# Mutations in a minibinder against short-chain dehydrogenase/reductase 2b

The surface that the binder covered on short-chain dehydrogenase/reductase 2b, a flowering-plant protein, consisted of a β-strand, the charged residues leading into it, and the largely nonpolar faces of neighbouring helices.

Target sequence: MDLFCKILRLISSENILIVKFQGDREANYLVNNAGVFGVEVDGDALRAKNIDPEIWLAGKAMNLIQDVVKITYDTAKQCLDTNYYGLKNLTEALLPLLQRSTSGARIVNVSSLRGELRHVPNVQIRKELREIDTLTEDKIDRILQKFLHDLQHDALEANGWQMMLMPYSISKATLNAYTRLLAEKYPNMRINCVHPGYVNTDINWHTGTLPVEEGAEGPVMLALLPEGGPTGRYFDRTQVAEF

Starting binder, 65 residues: MRRRIVFNIIVLRDRDDNTLTILVFDDDDVVVIRKLNFDPSDPSDNRLLRRILLELVKYFFSSRR

Predicted structure:
Amino acid sequence: MDLFCKILRLISSENILIVKFQGDREANYLVNNAGVFGVEVDGDALRAKNIDPEIWLAGKAMNLIQDVVKITYDTAKQCLDTNYYGLKNLTEALLPLLQRSTSGARIVNVSSLRGELRHVPNVQIRKELREIDTLTEDKIDRILQKFLHDLQHDALEANGWQMMLMPYSISKATLNAYTRLLAEKYPNMRINCVHPGYVNTDINWHTGTLPVEEGAEGPVMLALLPEGGPTGRYFDRTQVAEF
Amino acid sequence: MRRRIVFNIIVLRDRDDNTLTILVFDDDDVVVIRKLNFDPSDPSDNRLLRRILLELVKYFFSSRR
Repeated sequence: MDLFCKILRLISSENILIVKFQGDREANYLVNNAGVFGVEVDGDALRAKNIDPEIWLAGKAMNLIQDVVKITYDTAKQCLDTNYYGLKNLTEALLPLLQRSTSGARIVNVSSLRGELRHVPNVQIRKELREIDTLTEDKIDRILQKFLHDLQHDALEANGWQMMLMPYSISKATLNAYTRLLAEKYPNMRINCVHPGYVNTDINWHTGTLPVEEGAEGPVMLALLPEGGPTGRYFDRTQVAEF
Repeated sequence: MRRRIVFNIIVLRDRDDNTLTILVFDDDDVVVIRKLNFDPSDPSDNRLLRRILLELVKYFFSSRR
């Protein structure tokens, strides 16, 4: 196992080790992706339900999938630890190298359509994630810890978390919010998040499947932004959007 | 088919010898790509970088074998 594999595993386990490189180095581009859904799935049974893609994409399949998709504390925690905390920890460990970039570094966080705020039923949490002027990393952490607490106490519905794939949605919504915070802290960089469209190969891959070429366009465009390009934004593939 | 869980691309430049190092973290696997004498002002070097990034991101969206 080489040194960079060890660094990533240590960061994912919440032990951060920054390893000096030989020579005078800078980091110019960072593309992050983490795609843990945070659920246990009977894949064959889910596929057999033949769910209408429009219902699935709208996040309205919860009653159809409850018997084959389960949220547990452990799967949800893994989802948040990987999709949000692990990405944040890796990015922050690399900031000393990224800040050395003379052209200004680019950070691209690959998000999801399911990270749009319409997939967060709790109105107060949507407002908190939307309002950049009052948003803080501590607020994001409290939101994620509240989700885990409410899950652990069987209180998801009572506290406005009743949405299919909720661990995934809140992990990606908070990633979008974190992207905005990071861009404000580092105005010389271009720091954006992007959903690549519906490219995955789950139960609906014969309908609504985006070619990988099209799914890759947004992340590459954002990684190679010219000087003065957008920062702190959420992208619908290649177009600026709101999450 | 299996989904990739974690995928990171880090592009480093060594100022001493202008070596471009691209680190690709694909779950437990690490791939290292090096381009010696990378000139950020050379359009052909920039086109090469764009092509490499495009292929890596496409690879991420592909199913793991």

The binder's first strand and its flanking loops formed backbone hydrogen bonds along the target from Asp24 to Gly35, while its helix lay against the target helix spanning Val212 to Leu224. A script chose the mutations, and each variant was made from and compared with the template, the best design up to that point. All structures and binding effects here, however plausible, were computed rather than measured.

## Leu12→Phe

Leu12→Phe, in the binder's first strand, was predicted to leave binding about the same. Leucine had rested against target Phe21 and Ala27. In a shifted pose, the larger ring kept target Ala27 and met Phe4 and Leu97 instead of Phe21. Contacts elsewhere were both gained and lost, and may have balanced out.

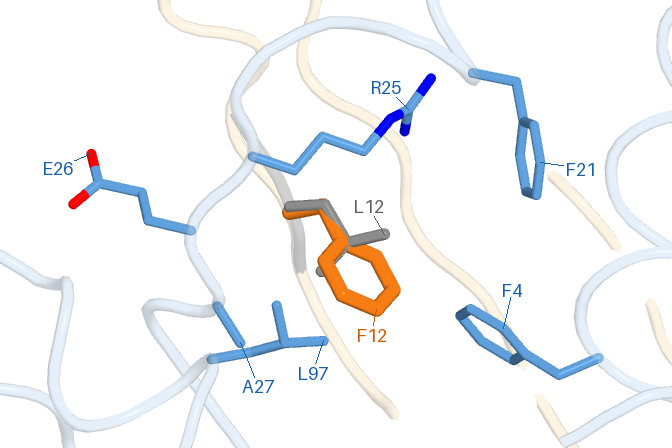
Leu12→Phe, with the old side chain in gray, the new one in orange, and target residues including Phe4, Phe21, Ala27 and Leu97 in blue. Only one of the repeated predictions is pictured each time, with dashes for its possible hydrogen bonds; only those that persist from model to model count as bonds in the text.

## Phe25→Lys and Leu53→Asp

Together, Phe25→Lys and Leu53→Asp were predicted to weaken binding greatly. Phe25, in the binder's second strand, had touched target Phe4, and Leu53, in its helix, had covered target Val220 and Leu224. The variant could not be placed reliably on the target. Burying charges against nonpolar side chains is costly, so either mutation could have been responsible.

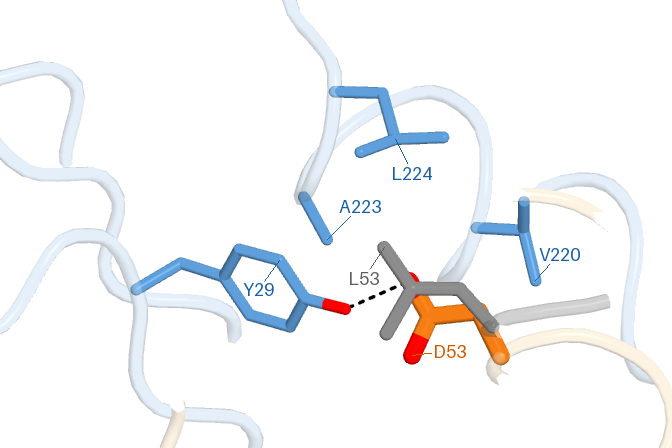
Leu53→Asp with target Tyr29, Val220, Ala223 and Leu224.

## Val6→Thr

Predicted binding hardly changed with Val6→Thr in the first strand. Threonine has nearly the shape of valine and likewise suits strands, which may be why it kept the contact with target Ala34. As the pose shifted, binder Ile10 reached target Leu30, and binder Arg15 stopped resting against target Asp24.

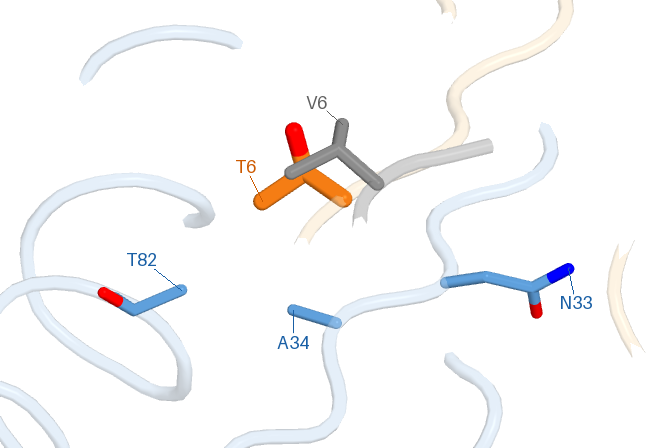
Val6→Thr with target Asn33, Ala34 and Thr82.

## Leu54→Asn and Phe61→Gln

The helix mutations Leu54→Asn and Phe61→Gln were predicted to weaken binding sharply. Leu54 had contacted target Val220, while Phe61 had sat among target Pro196, Val199, Val212 and Gly215. No dependable binding arrangement emerged. The polar amides probably suited this hydrophobic surface poorly, although their effects could not be separated.

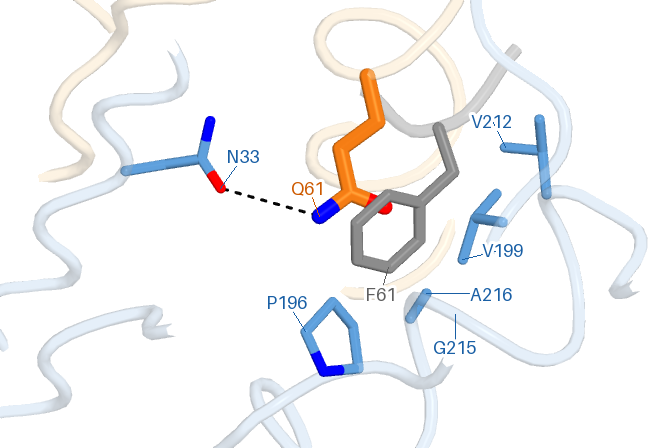
Phe61→Gln with target Pro196, Val199, Val212 and Gly215.

## Phe25→Val and Leu49→Tyr

Much weaker binding was predicted for Phe25→Val with Leu49→Tyr. Phe25 had met target Phe4, and Leu49, in the binder's helix, had lain against target Tyr29 and Leu224. The variant's position was too uncertain to supply new contacts. Valine may have been too short, tyrosine too bulky or polar, or both.

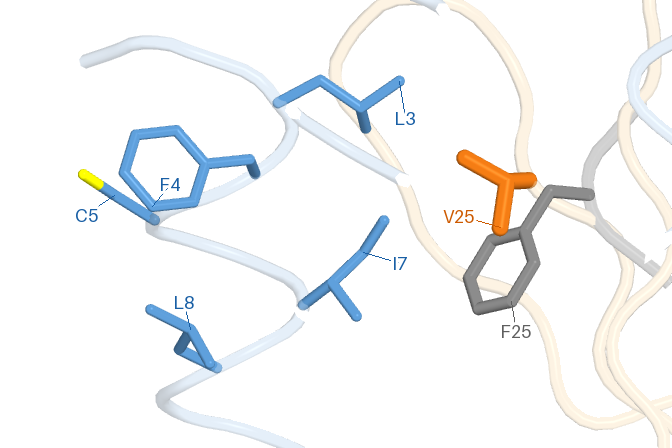
Phe25→Val with target Leu3, Phe4, Ile7 and Leu8.

## Lys58→Ala

Lys58→Ala, in the helix, was predicted to strengthen binding, and this variant became the template. Lysine had leaned on target Glu213 without forming a salt bridge, whereas alanine sat against target Val212. A small, helix-favoring residue may have let the helices settle together better.

The pose shifted, bringing binder Arg15, Val30 and Leu54 into contact with target Thr102, Leu10 and Glu217, respectively. Hydrogen bonds from binder Phe7 to target Asn33 and from binder Asn8 to target Asn32 were lost, so the explanation was probably not purely local.

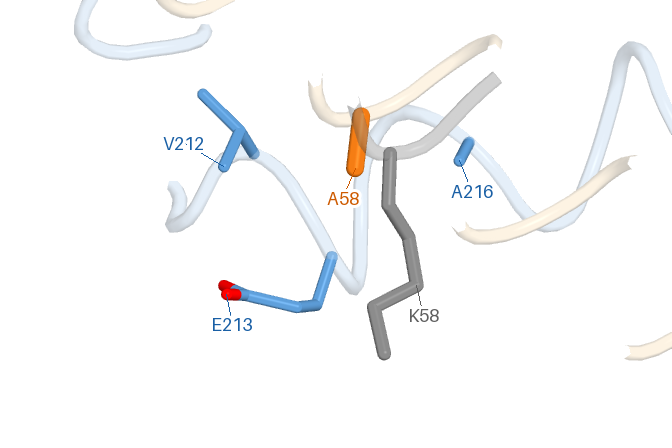
Lys58→Ala with target Val212, Glu213 and Ala216.

## Val6→Met and Asn8→Thr

In the first strand, Val6→Met and Asn8→Thr were jointly predicted to strengthen binding, and both entered the template. Valine had touched target Ala34 and Thr82; the longer methionine touched Ala34 and Leu87. Thr8 kept asparagine's contact with target Leu90, added target Leu30, and hydrogen-bonded to target Asn32 in place of the Asn33 backbone.

Binder Phe7 also regained its backbone hydrogen bond with target Asn33. Better strand pairing and nonpolar contact plausibly contributed, but neither mutation was tested alone.

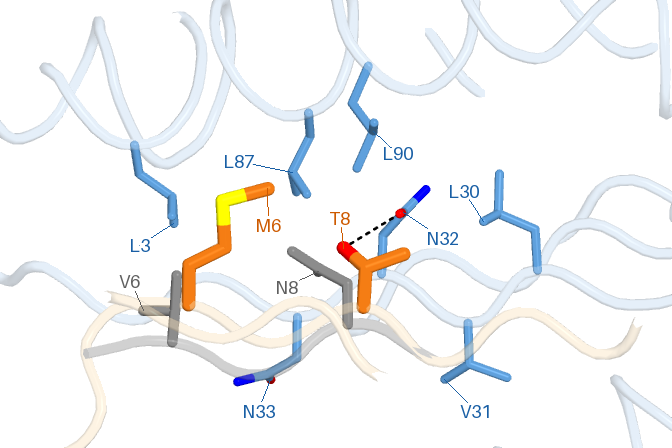
Val6→Met and Asn8→Thr with target Leu30, Asn32, Asn33, Leu87 and Leu90.

## Leu54→Arg and Ala58→Asp

Combining Leu54→Arg with Ala58→Asp was predicted to weaken binding severely. Leucine had covered target Ala216, Glu217 and Val220; arginine kept only Val220 of these and hydrogen-bonded to the backbone of target Glu213. Asp58 merely grazed target Val212 and Glu213, where alanine had rested, and binder Leu53 lost target Val220. A carboxylate near target Glu213 may have disturbed the fit between the helices.

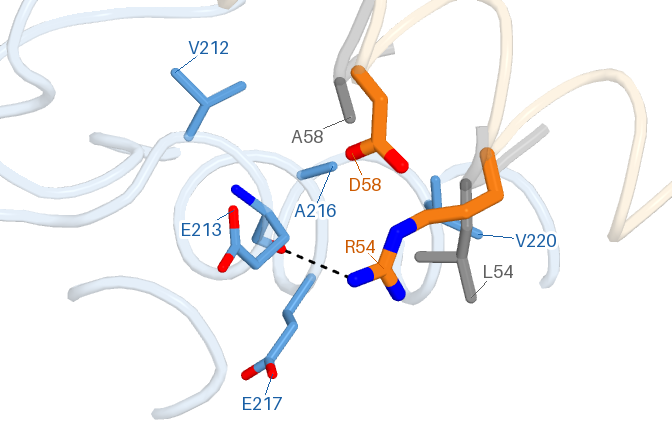
Leu54→Arg and Ala58→Asp with target Val212, Glu213, Ala216, Glu217 and Val220.

## Phe61→Leu

Phe61→Leu made little difference to predicted binding. Leucine retained target Val212 and Gly215 but gave up the ring's contacts with target Val110 and Pro196, while binder Val57 picked up target Pro219. This helix position apparently did not require an aromatic ring when the side chain stayed hydrophobic.

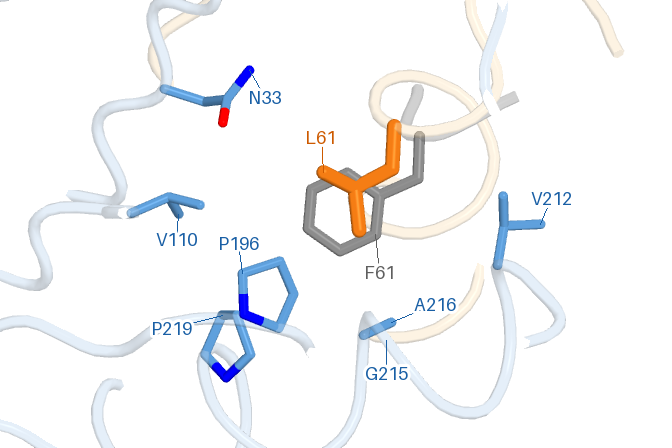
Phe61→Leu with target Val110, Pro196, Val212 and Gly215.

## Asp27→Gly and Leu54→Arg

With Asp27→Gly and Leu54→Arg, binding was predicted to stay near that of the template. Binder loop position 27 had no consistent target contact before or after. Arg54 exchanged leucine's packing for a salt bridge with target Glu217, perhaps an even trade. Its tolerance here pointed to Asp58 as the likelier problem in the earlier Arg54 variant, without proving it.

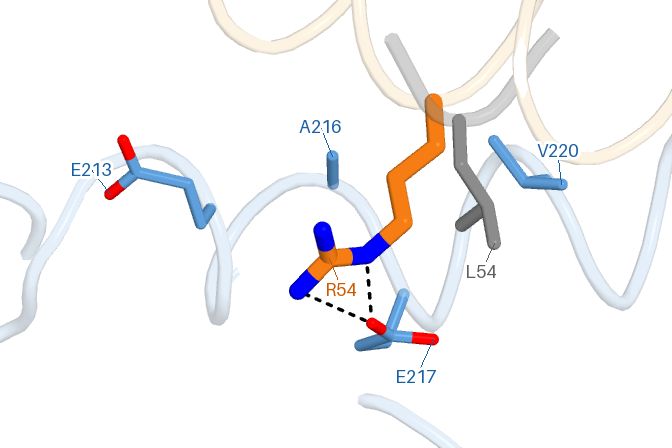
Leu54→Arg with target Glu213, Ala216, Glu217 and Val220.

## Phe7→Leu and Leu53→Arg

Phe7→Leu plus Leu53→Arg was predicted to weaken binding by a wide margin. Phe7 had lain against target Asn33 and paired with its backbone, and Leu53 had covered target Val220 and Leu224. No trustworthy pose was found. Since leucine can make the same backbone bonds as phenylalanine, the charge at binder position 53 was the more plausible cause, though it was not isolated.

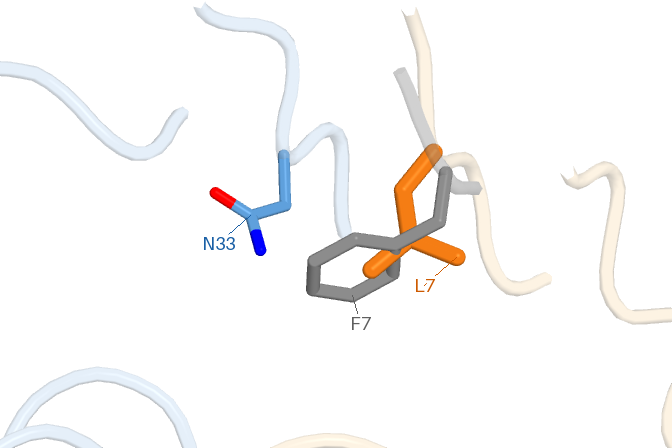
Phe7→Leu with target Asn33.

## Met6→Phe

Met6→Phe was predicted neither to strengthen nor to weaken binding appreciably. Methionine had contacted target Ala34 and Leu87; phenylalanine kept Ala34 and reached target Leu3, Ile7 and Leu90. This nonpolar patch seemed roomy enough for a ring, but the wider contact brought no evident advantage, and Met6 stayed.

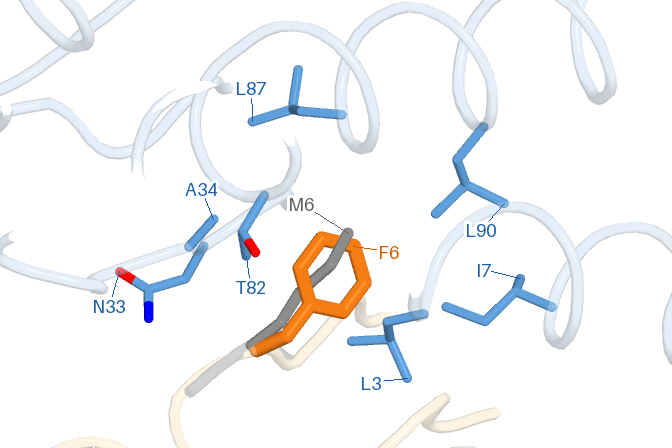
Met6→Phe with target Leu3, Ile7, Ala34, Leu87 and Leu90.

## Ile10→Glu

On its own, Ile10→Glu was predicted to weaken binding greatly. Isoleucine had projected from the first strand onto target Leu30 and Leu94. The variant took a different pose, in which glutamate formed salt bridges with target Lys6 and Arg9. The leucine patch probably could not accommodate a charge, and the new ion pairs did not appear to make up for abandoning it.

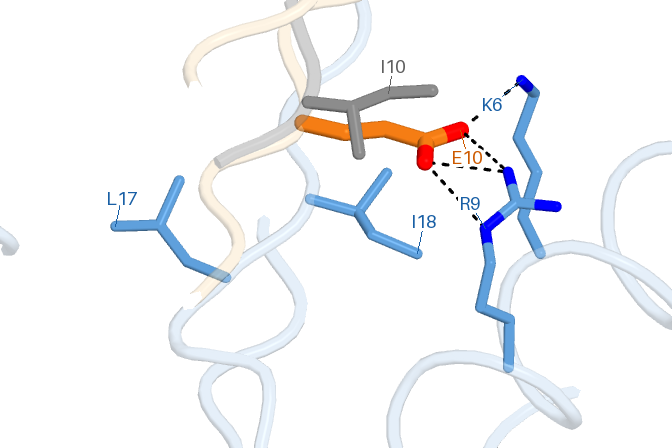
Ile10→Glu, with the old binder laid onto the new pose beside target Lys6, Arg9, Leu17 and Ile18.

## Met6→Glu and Phe61→Asp

Predicted binding became far weaker with Met6→Glu and Phe61→Asp. Met6 had touched target Ala34 and Leu87, and Phe61 had occupied the site formed by target Val110, Pro196, Val212 and Gly215. The variant could not be positioned with confidence. Each mutation introduced a carboxylate at a nonpolar site, so either or both may have contributed.

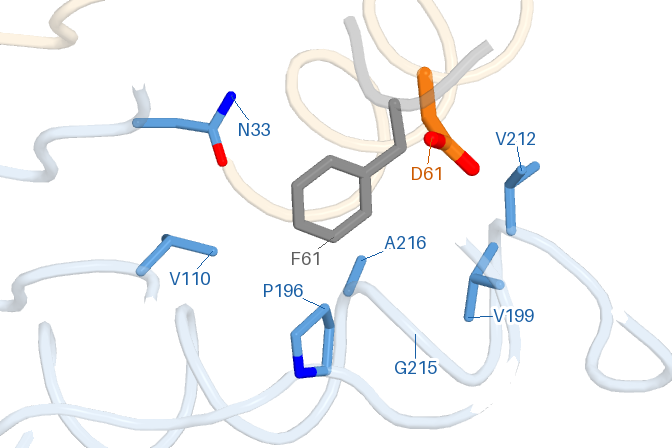
Phe61→Asp, with the variant laid onto the earlier design's pose beside target Val110, Pro196, Val212 and Gly215.

## Asp16→Arg and Phe61→Asp

The variant carrying Asp16→Arg and Phe61→Asp was predicted to bind much more weakly. Binder loop residue Asp16 had sat near the like-charged target Asp24, and arginine found no lasting partner. Asp61 hydrogen-bonded to target Asn33 and kept target Val212, but lost Val110, Pro196 and Gly215. The salt bridge from binder Asp14 to target Arg25 also disappeared. These losses likely outweighed any relief of repulsion.

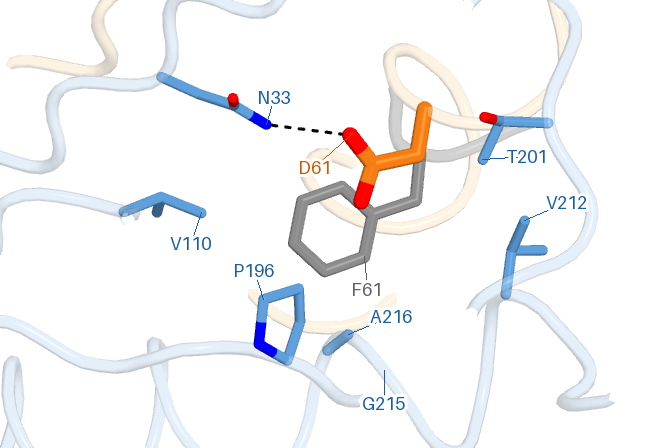
Phe61→Asp with target Asn33, Val110, Pro196 and Val212.

## Arg13→Glu and Asp14→Gln

At the end of the first strand, Arg13→Glu and Asp14→Gln were predicted to weaken binding sharply. Arg13 had paired with the backbone of target Glu26; glutamate lost that bond and brought a like charge near Glu26, although it hydrogen-bonded to target Asn28. Gln14 touched target Asp24 but lacked aspartate's salt bridge with target Arg25. Together they seemed to spoil the charge match along this segment.

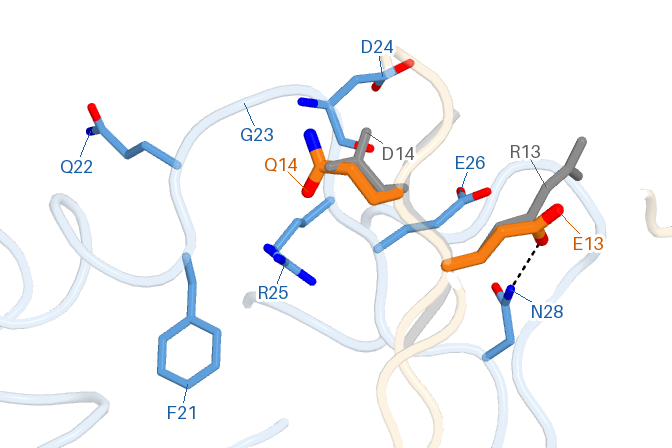
Arg13→Glu and Asp14→Gln with target Asp24, Arg25, Glu26 and Asn28.

## Phe25→Ile and Asp28→Gly

Phe25→Ile with Asp28→Gly was predicted to strengthen binding, and both were carried into the template. Isoleucine preserved the contacts with target Ile7 and Leu90 that phenylalanine had by then adopted. In the following loop, Gly28 gave up aspartate's salt bridge with target Lys6 and only brushed target Leu10. Binder Thr21 gained a hydrogen bond to target Arg25. These contacts did not clearly explain the gain, though isoleucine's strand preference or glycine's ease in turns may have helped.

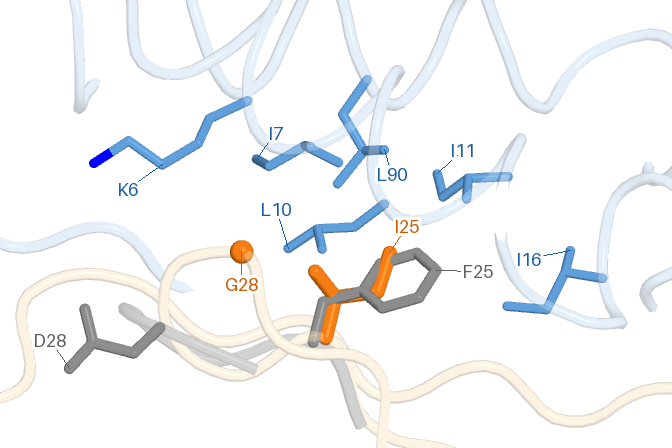
Phe25→Ile and Asp28→Gly with target Lys6, Ile7, Leu10 and Leu90.

## Ile5→Asp and Arg65→Ser

Ile5→Asp and Arg65→Ser, in the binder's terminal loops, left predicted binding essentially unchanged and were not kept. Like isoleucine, Asp5 bonded to the backbone of target Gly35 and touched target Val36, and it added a hydrogen bond to target Gln78. Ser65 skimmed target Asp202, whereas arginine had made no regular contact. Binder Thr21 lost its bond to target Arg25. Position 5 may have tolerated a charge because it relied largely on its backbone.

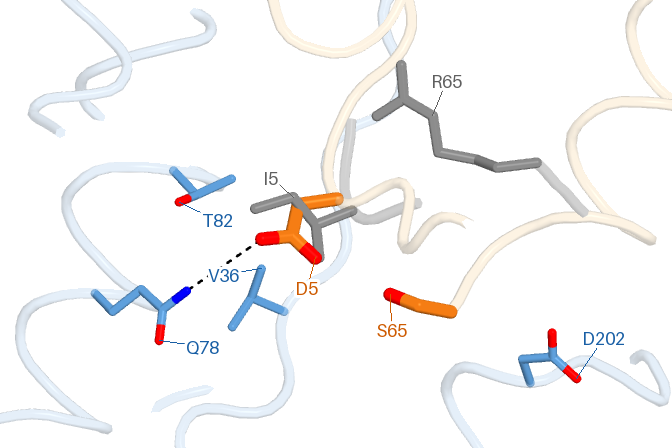
Ile5→Asp and Arg65→Ser with target Val36, Gln78, Thr82 and Asp202.

## The final design

The best design overall carried Val6→Met, Asn8→Thr, Phe25→Ile, Asp28→Gly and Lys58→Ala. It was predicted to bind far more strongly than the starting binder, and its interface was modelled with confidence.

Final sequence: MRRRIMFTIIVLRDRDDNTLTILVIDDGDVVVIRKLNFDPSDPSDNRLLRRILLELVAYFFSSRR

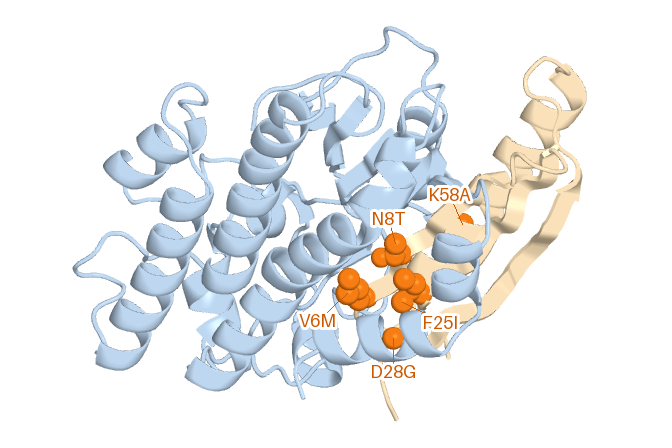
The final complex, with the target in pale blue, the binder in pale orange, and side chains that differ from the start as orange spheres.

## What the predictions favored for this target

The predictions favored a binder strand paired with the target backbone from Asp24 to Gly35, with nonpolar side chains facing the adjacent leucines. The clearest case was binder Ile10, against target Leu30 and Leu94, where glutamate alone was very damaging. Binder position 6 accepted uncharged residues of several sizes, with methionine or phenylalanine doing well alongside Thr8. At the strand's end, Arg13 and Asp14 were favored opposite target Glu26 and Arg25. In the second strand, Ile25 against target Ile7 and Leu90 was favored in combination with Gly28 in the next loop.

On the binder helix, the preferred face was hydrophobic: Leu49, Leu53 and Val57 over target Ala216, Val220 and Leu224, a small alanine at position 58, and phenylalanine or leucine at 61. Position 54 took leucine or, in one variant, an arginine paired with target Glu217.

The changes to avoid were a negative charge at binder position 10 and, on the evidence of paired mutations only, loss of the charge match at 13 and 14, charges at 6, 25 or 53, aspartate at 58, polar residues at 61, and Val25 together with Tyr49.